Side-chain edits in an antibody Fv directed at the Drosophila Adar double-stranded RNA-binding domain

This site asks a binder to meet two kinds of surface at once: an exposed β-strand, where backbone groups lie among hydrophobic and charged side chains, and the lysine-rich start of a helix. It belongs to the double-stranded RNA-binding (DRBM) domain of Adar, an RNA-editing enzyme of Drosophila melanogaster. All structures and outcomes here are computed predictions, and real binding may differ.

Target sequence: QPKNTVAMLNELRHGLIYKLESQTGPVHAPLFTISVEVDGQKYLGQGRSKKVARIEAAATALRSFIQ

Starting Fv: VH: EVQLVESGGGLVQPGGSLRLSCAASGFTFSDFWMNWVRQAPGKGLEWVGEIKSKSLKYTTHYAESVKGRFTISRDDSKNSLYLQMNSLKTEDTAVYYCARLSTNQYWSENPEYYESPWGQGTTVTVSS VL: DIVMTQTPLSLSVTPGQPASISCKSSQSLVYGDDPPEMNWVLQKPGQSPQRLIYEVSKRDSGVPDRFSGSGSGTDFTLKISRVEAEDVGVYYCMQAENLATFGQGTKLEIK

Predicted structure:
């Protein structure tokens, strides 16, 4: 359910920019850190692929919204 | 209009130094990693090095062939990229290009983040 | 360093005929679910290089659809379905996933 968090966040805000903040670890097993800025706030996510890191960044941003 | 314009090439003797500049316009220069690529006469393209954006602390990486002799820097307030070349060798003779090579560092609806401009190049000749 | 190896290094093609250029990387380009930053760059005679294809198969704006890219893992291909006189130049594959490295180039000529 929260796995499609990038799409969910896009429904709330247009024009978001996800940015690669770091890539660490060995080439065959990298760890990616990606950020997304929403309403002036930066939210981070990590993952073993760039896609997973984006999903996690969006998840972090979504948790900041009061529902 | 997106542009990259290199300058500072010239003739220099082996062991000498030269500093190249690249002026950027038409895009948000500070957001992007920048690269130097060179091409020796009659040869293929060879990556020289990169400098990352401020958010990645301007980290630099270099090809083994130039490491320790070349230094990449940038001045985001002037939209400028630089290549300081020291201890030049005849093998460094080439046209030097500045370029944006990677688009896999941003994900956005803005097409600016997927452009890959190259400059016209500036020629460096290292000869006795 | 990731070595990119192109074949052939030279190609002479009759106008209107197809052309195919192969590019192999020394390591699998790591990319999870995203396509890797594997690009095709053309340098026409007397000009600066310009990108044609990025992320394996995505055409840049203004690139004719007779150009197509494909591949995965270590094996990548650029195809031109019908070569035209304006297609002459040197074609480079390159990866930008881990630093950047270029193939040797493939010179395309019209016979």
């Amino acid at each position: 359910q929260p796995k499609n968090t990038v799409a969910m966040l896009n429904e709330l805000r247009h024009g978001l920019i996800y940015k690669l903040e770091s890539q660490t670890g060995p080439v065959h097993a990298p760890l990616f850190t990606i950020s997304v800025e929403v309403d002036g706030q930066k939210y981070l996510g990590q993952g073993r692929s760039k896609k997973v890191a984006r999903i996690e960044a969006a998840a972090t941003a979504l948790r900041s919204f009061i529902q | 209009e997106v542009q990259l314009v290199e300058s500072g090439g010239g003739l220099v003797q082996p062991g000498g130094s030269l500093r190249l500049s690249c002026a950027a316009s038409g895009f948000t220069f500070s957001d992007f990693w920048m690269n130097w690529v060179r091409q020796a006469p009659g040869k293929g393209l060879e990556w020289v090095g990169e400098i990352k954006s401020k958010s990645l602390k301007y980290t630099t990486h270099y090809a083994e062939s130039v490491k320790g002799r070349f230094t990449i820097s940038r001045d985001d307030s002037k939209n400028s990229l630089y290549l300081q070349m020291n201890s030049l060798k005849t093998e460094d003779t080439a046209v030097y290009y500045c370029a944006r090579l990677s688009t896999n560092q941003y994900w956005s609806e803005n097409p600016e983040y997927y452009e890959s401009p190259w400059g016209q190049g500036t020629t460096v000749t290292v000869s006795s | 360093d990731i070595v990119m190896t192109q074949t052939p290094l030279s190609l002479s093609v009759t106008p209107g005929q197809p052309a195919s250029i192969s590019c192999k990387s020394s390591q699998s380009l790591v990319y999870g679910d995203d396509p890797p930053e594997m690009n095709w760059v053309l340098q026409k005679p007397g000009q600066s290089p310009q990108r044609l294809i990025y992320e394996v198969s995505k055409r840049d704006s203004g690139v004719p659809d007779r150009f197509s890219g494909s591949g995965s893992g270590t094996d990548f291909t650029l195809k031109i379905s019908r070569v035209e006189a304006e297609d002459v130049g040197v074609y480079y594959c390159m990866q930008a996933e881990n630093l950047a490295t270029f193939g040797q180039g493939t010179k395309l000529e019209i016979k």

Numbering is sequential along each chain, and residues without a heavy-chain or light-chain prefix belong to the target. At the start, CDR-H3 runs along the strand, pairing the backbones of heavy-chain Q105 and heavy-chain W107 with L20 and Y18, while CDR-L1 meets the helix. This Fv is the initial working design, and each design is made from and compared with the working design of the moment.

Design 1 combines heavy-chain S55D and heavy-chain S108R. The first serine grazes K19 and E21, and the second rests against I17. The pair is predicted to be strongly deleterious and is dropped. No reliable complex emerges, so neither edit can be singled out.

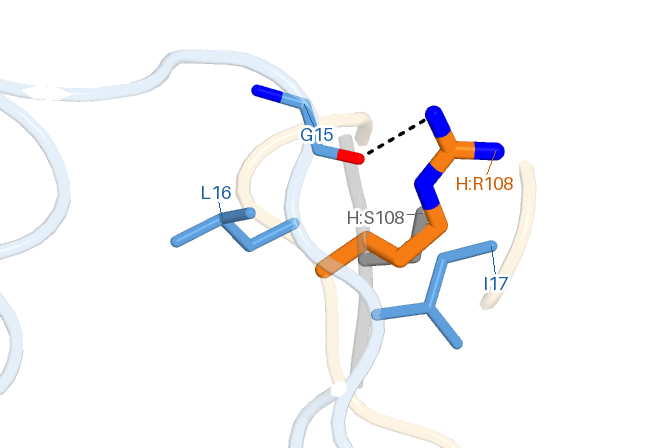
Heavy-chain S108R with G15, L16 and I17, with the old side chain gray, the new one orange and target residues blue. In every panel, a dashed line is a polar contact in that particular model; the description keeps to bonds found in a majority of the models.

Design 2 makes heavy-chain W107G. Besides its backbone pairing, the tryptophan lies against Y18, L20, I34, K50 and R54. A much weaker binder is expected, and the tryptophan stays. The glycine variant cannot be placed with confidence, probably because it lacks the ring bridging strand and helix and has a more flexible loop.

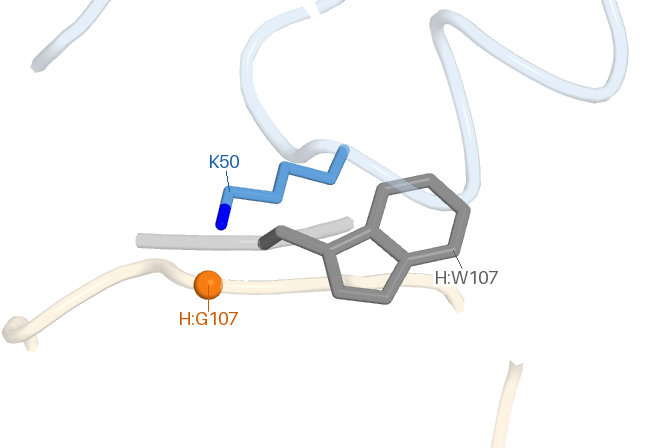
Heavy-chain W107G with K50, the old binder superimposed on the new pose.

In design 3, heavy-chain Y106E replaces a ring touching K19, and light-chain D34E lengthens an aspartate that hydrogen-bonds to the K51 backbone and forms a salt bridge with R54. The predicted effect is strongly deleterious, and neither edit is kept. The binding mode becomes uncertain, leaving no contacts to explain why.

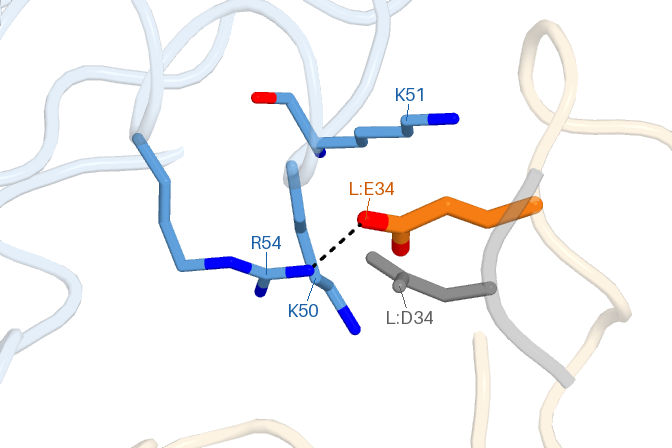
Light-chain D34E with K50, K51 and R54.

Design 4 introduces light-chain N98Y in CDR-L3, where the asparagine only brushes V27. The edit is predicted to be neutral and is not retained. Tyrosine contacts Q23 and V27 and hydrogen-bonds to the V27 backbone, suggesting that extra contact at this edge adds little.

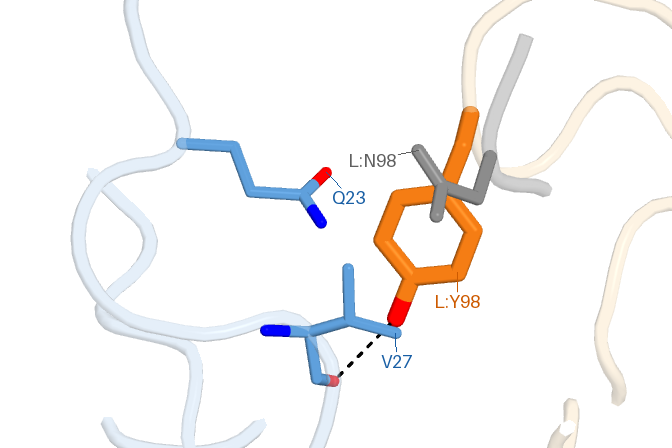
Light-chain N98Y with Q23 and V27.

Design 5 shortens two side chains through heavy-chain Q105N and heavy-chain E109D. The glutamine pairs its backbone with L20, and the glutamate hydrogen-bonds to the G15 backbone. This is expected to be a much weaker binder and is set aside. Without a dependable pose, the cause remains open.

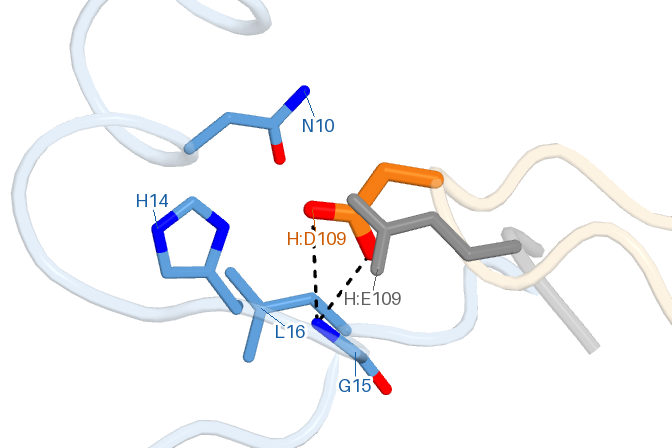
Heavy-chain E109D with N10, H14, G15 and L16.

Design 6 pairs heavy-chain N104D, at a residue whose backbone hydrogen-bonds to K50, with heavy-chain Y106I, at the ring touching K19. The combination is predicted to be beneficial and becomes the working design. Aspartate keeps the hydrogen bond and adds packing and a salt bridge with K50, while isoleucine touches both I17 and K19. Charge pairing and the preference of β-branched residues for strands may both help, though their shares are not separated.

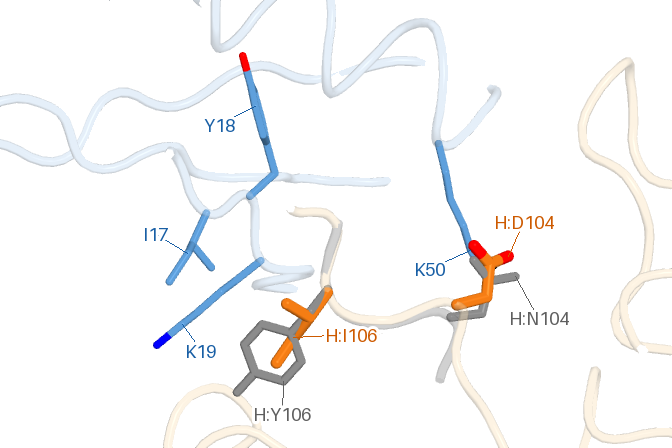
Heavy-chain Y106I and heavy-chain N104D with I17, Y18, K19 and K50.

Design 7 makes light-chain D34Q, where the aspartate now touches K50 and hydrogen-bonds to the backbones of K50 and K51. The prediction is deleterious, so aspartate remains. Glutamine bonds to S49 and the K51 backbone but loses the bond to K50. A carboxylate probably suits the free backbone NH groups at the start of a helix better than a neutral amide does.

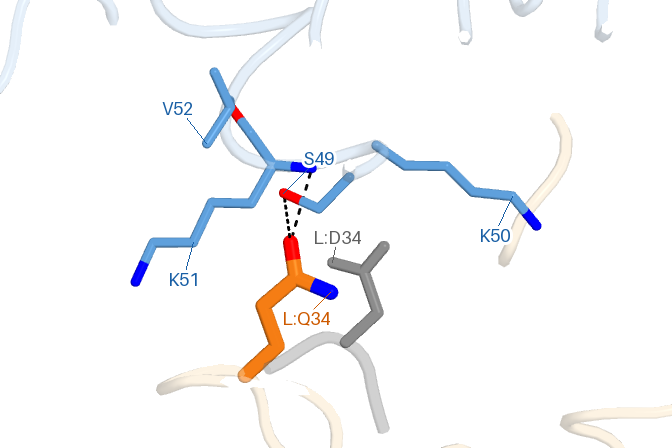
Light-chain D34Q with S49, K50, K51 and V52.

Design 8 places light-chain G32K at a glycine with no persistent target contact. A stronger binder is expected, and the edit joins the working design. The lysine merely grazes S49, so direct contacts do not explain the gain.

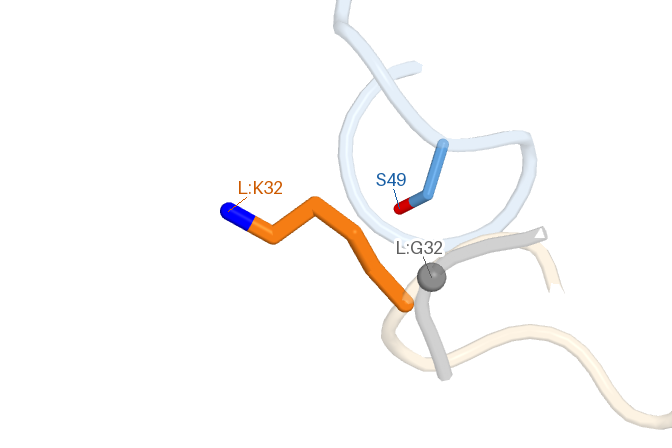
Light-chain G32K with S49.

Design 9 combines heavy-chain L56N and light-chain D34E. The leucine, in CDR-H2, lies against L20 and E21, while the aspartate touches S49 and K50 and bonds to the K50 and K51 backbones. Together the edits are predicted to be neutral, and the working design stands. Asparagine trades packing for a hydrogen bond to the L20 backbone, glutamate preserves both helix bonds, and light-chain E97 gains a salt bridge with K50. Gains and losses may cancel.

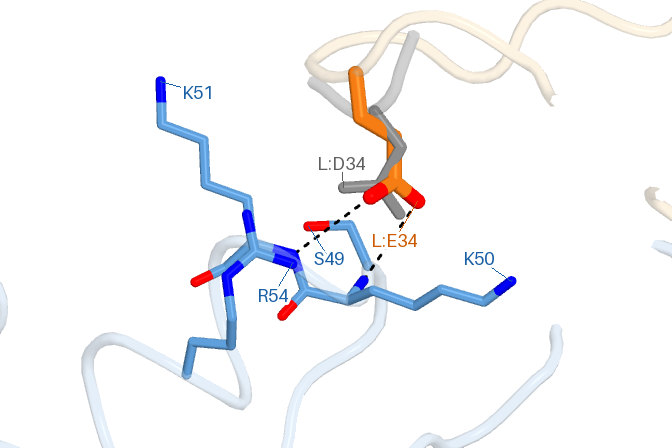
Light-chain D34E with S49, K50, K51 and R54.

In design 10, heavy-chain L56M replaces that same leucine, and heavy-chain E109D shortens a glutamate now only skimming N10, H14, G15 and L16. The predicted effect is beneficial, and both edits are carried forward. Methionine extends the packing on L20 and E21 to S22, aspartate stays marginal, and light-chain K32 reaches R48. The flexible methionine plausibly follows the strand better, but its contribution is not isolated.

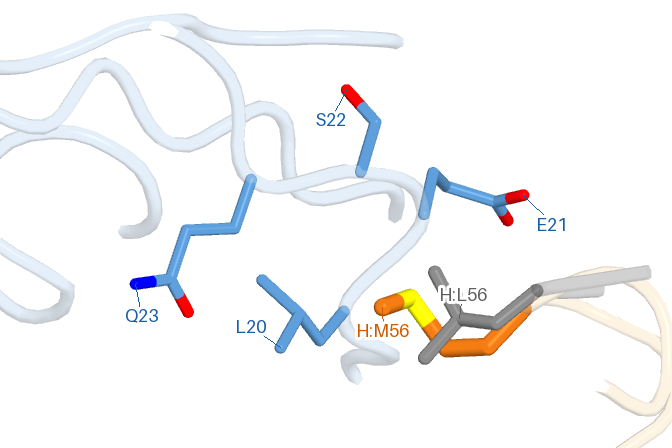
Heavy-chain L56M with L20, E21, S22 and Q23.

Design 11 makes heavy-chain Q105N alone, at the backbone partner of L20. It is expected to be a weaker binder and is not kept. The pairing survives, but heavy-chain M56 loses S22, heavy-chain W107 loses K19 and light-chain Y31 loses P30. The shorter side chain may shift how the Fv sits, at a cost that new hydrogen bonds from heavy-chain D109 do not repay.

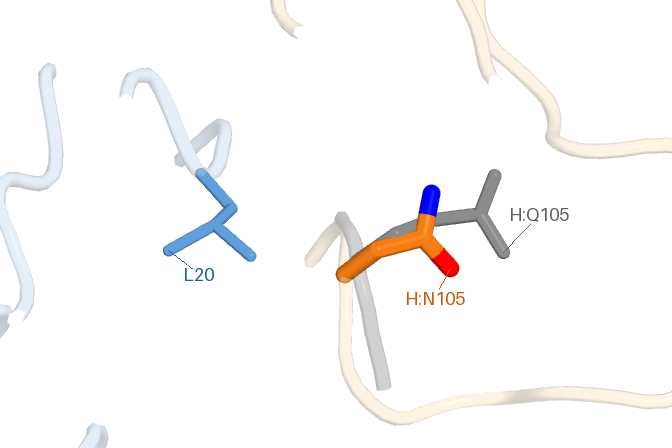
Heavy-chain Q105N with L20.

Design 12 joins heavy-chain Q105N to heavy-chain W33F, in CDR-H1. Both old residues meet L20, the glutamine by its backbone and the tryptophan by packing. The result is predicted to be neutral and is not adopted. Phenylalanine makes no lasting contact, while asparagine keeps the pairing and now also rests against L20. The cost of asparagine therefore seems to depend on its neighbours.

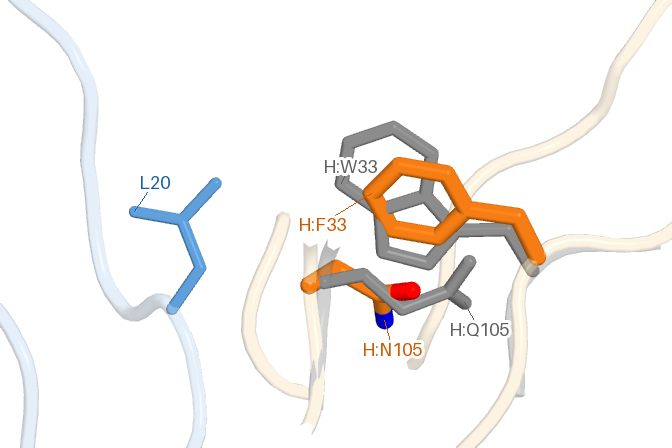
Heavy-chain Q105N and heavy-chain W33F with L20.

Design 13 introduces heavy-chain M56F, where methionine spans L20 to S22, and heavy-chain I106Y, where isoleucine covers I17 and K19. A weaker binder is expected, and both edits are discarded. Phenylalanine touches the same residues as methionine, but tyrosine loses I17, heavy-chain W33 leaves L20, and heavy-chain D31 loses a salt bridge with K19. The bulkier rings may displace neighbouring groups.

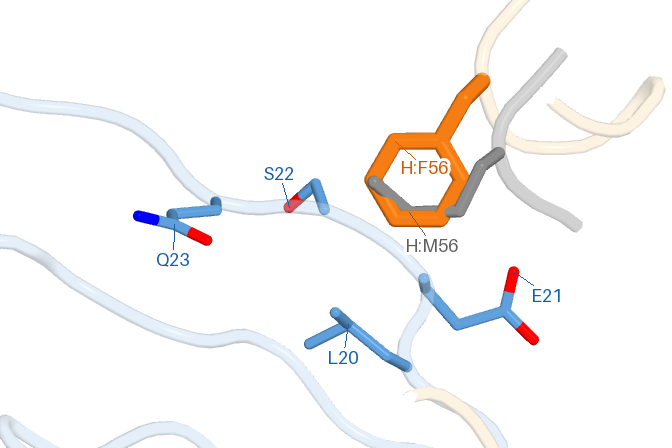
Heavy-chain M56F with L20, E21, S22 and Q23.

Design 14 couples heavy-chain M56F, over L20 to S22, with heavy-chain W107Y, at the tryptophan between strand and helix. The pair is predicted to be deleterious, leaving the working design unchanged. Phenylalanine again keeps its contacts. Tyrosine retains the backbone pairing but packs against only Y18 and R54, suggesting that a single ring cannot cover the surface an indole does.

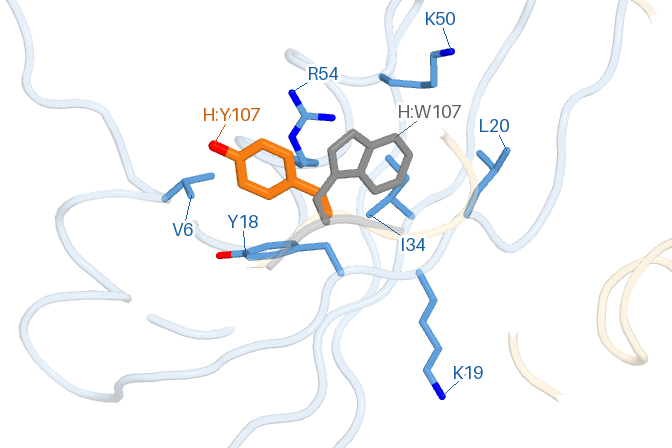
Heavy-chain W107Y with V6, Y18, K19, L20, I34, K50 and R54.

In design 15, heavy-chain I106Y replaces the isoleucine on I17 and K19, and light-chain Y31D replaces a ring resting on P30. This is expected to be a much weaker binder and is dropped. The new tyrosine keeps both contacts, but aspartate does not engage the target, and CDR-H1 and CDR-H2 lose contacts along the strand. Removing the ring from P30 may contribute, although neither edit is tested alone.

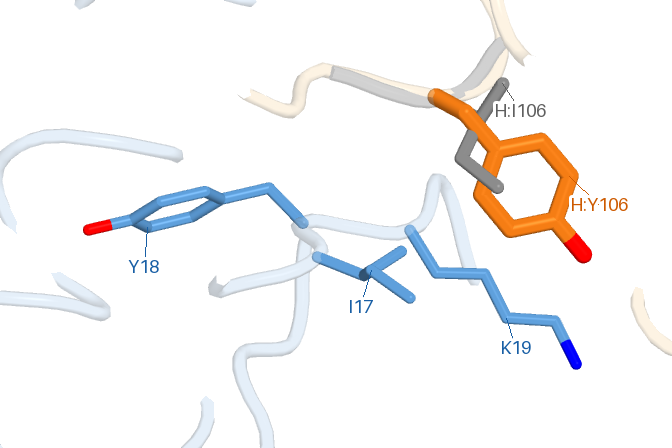
Heavy-chain I106Y with I17, Y18 and K19.

Design 16 makes heavy-chain M56N and heavy-chain W107Q, replacing the methionine along L20 to S22 and the tryptophan bridging strand and helix. The prediction is strongly deleterious, and neither is retained. Asparagine hydrogen-bonds to the L20 and E21 backbones, while glutamine keeps the Y18 pairing and both touches and bonds to R54. These polar contacts apparently cannot replace the lost hydrophobic packing.

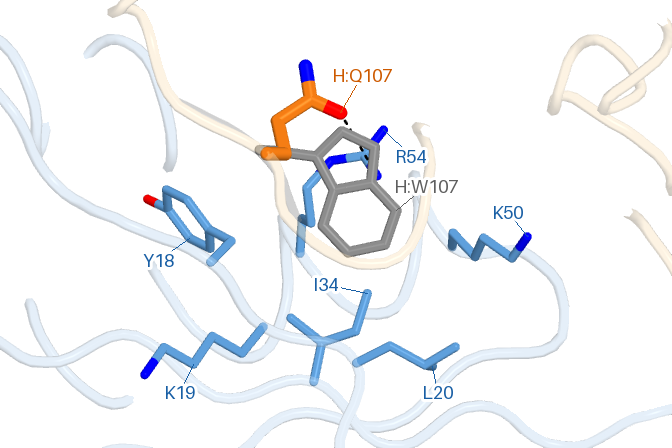
Heavy-chain W107Q with Y18, K19, L20, I34, K50 and R54.

The best overall is design 10, which is expected to be a much stronger binder than the starting Fv. It carries the heavy-chain edits L56M, N104D, Y106I and E109D, together with light-chain G32K, and its interface is predicted with confidence.

Final Fv: VH: EVQLVESGGGLVQPGGSLRLSCAASGFTFSDFWMNWVRQAPGKGLEWVGEIKSKSMKYTTHYAESVKGRFTISRDDSKNSLYLQMNSLKTEDTAVYYCARLSTDQIWSDNPEYYESPWGQGTTVTVSS VL: DIVMTQTPLSLSVTPGQPASISCKSSQSLVYKDDPPEMNWVLQKPGQSPQRLIYEVSKRDSGVPDRFSGSGSGTDFTLKISRVEAEDVGVYYCMQAENLATFGQGTKLEIK

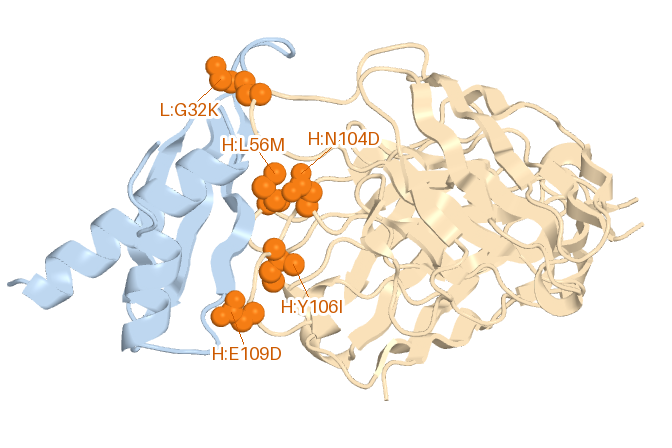
The whole final complex, with the target pale blue, the binder pale orange and side chains that differ from the start as orange spheres.

Against this target, the predictions favor a CDR-H3 that pairs its backbone with Y18 and L20 and sets a tryptophan, heavy-chain W107, between strand and helix. Around it they favor heavy-chain D104 facing K50 together with the β-branched heavy-chain I106 over I17 and K19, and a flexible hydrophobic residue such as heavy-chain M56 along L20 to S22, although these three preferences come from paired edits. On the light chain they favor a carboxylate at position 34 for the helix backbone, lysine at 32 for reasons that remain unclear, and probably a ring at 31 against P30. They disfavor shrinking heavy-chain W107, shortening heavy-chain Q105 on its own, exchanging light-chain D34 for a neutral amide, and placing aromatic rings at heavy-chain positions 56 and 106 together.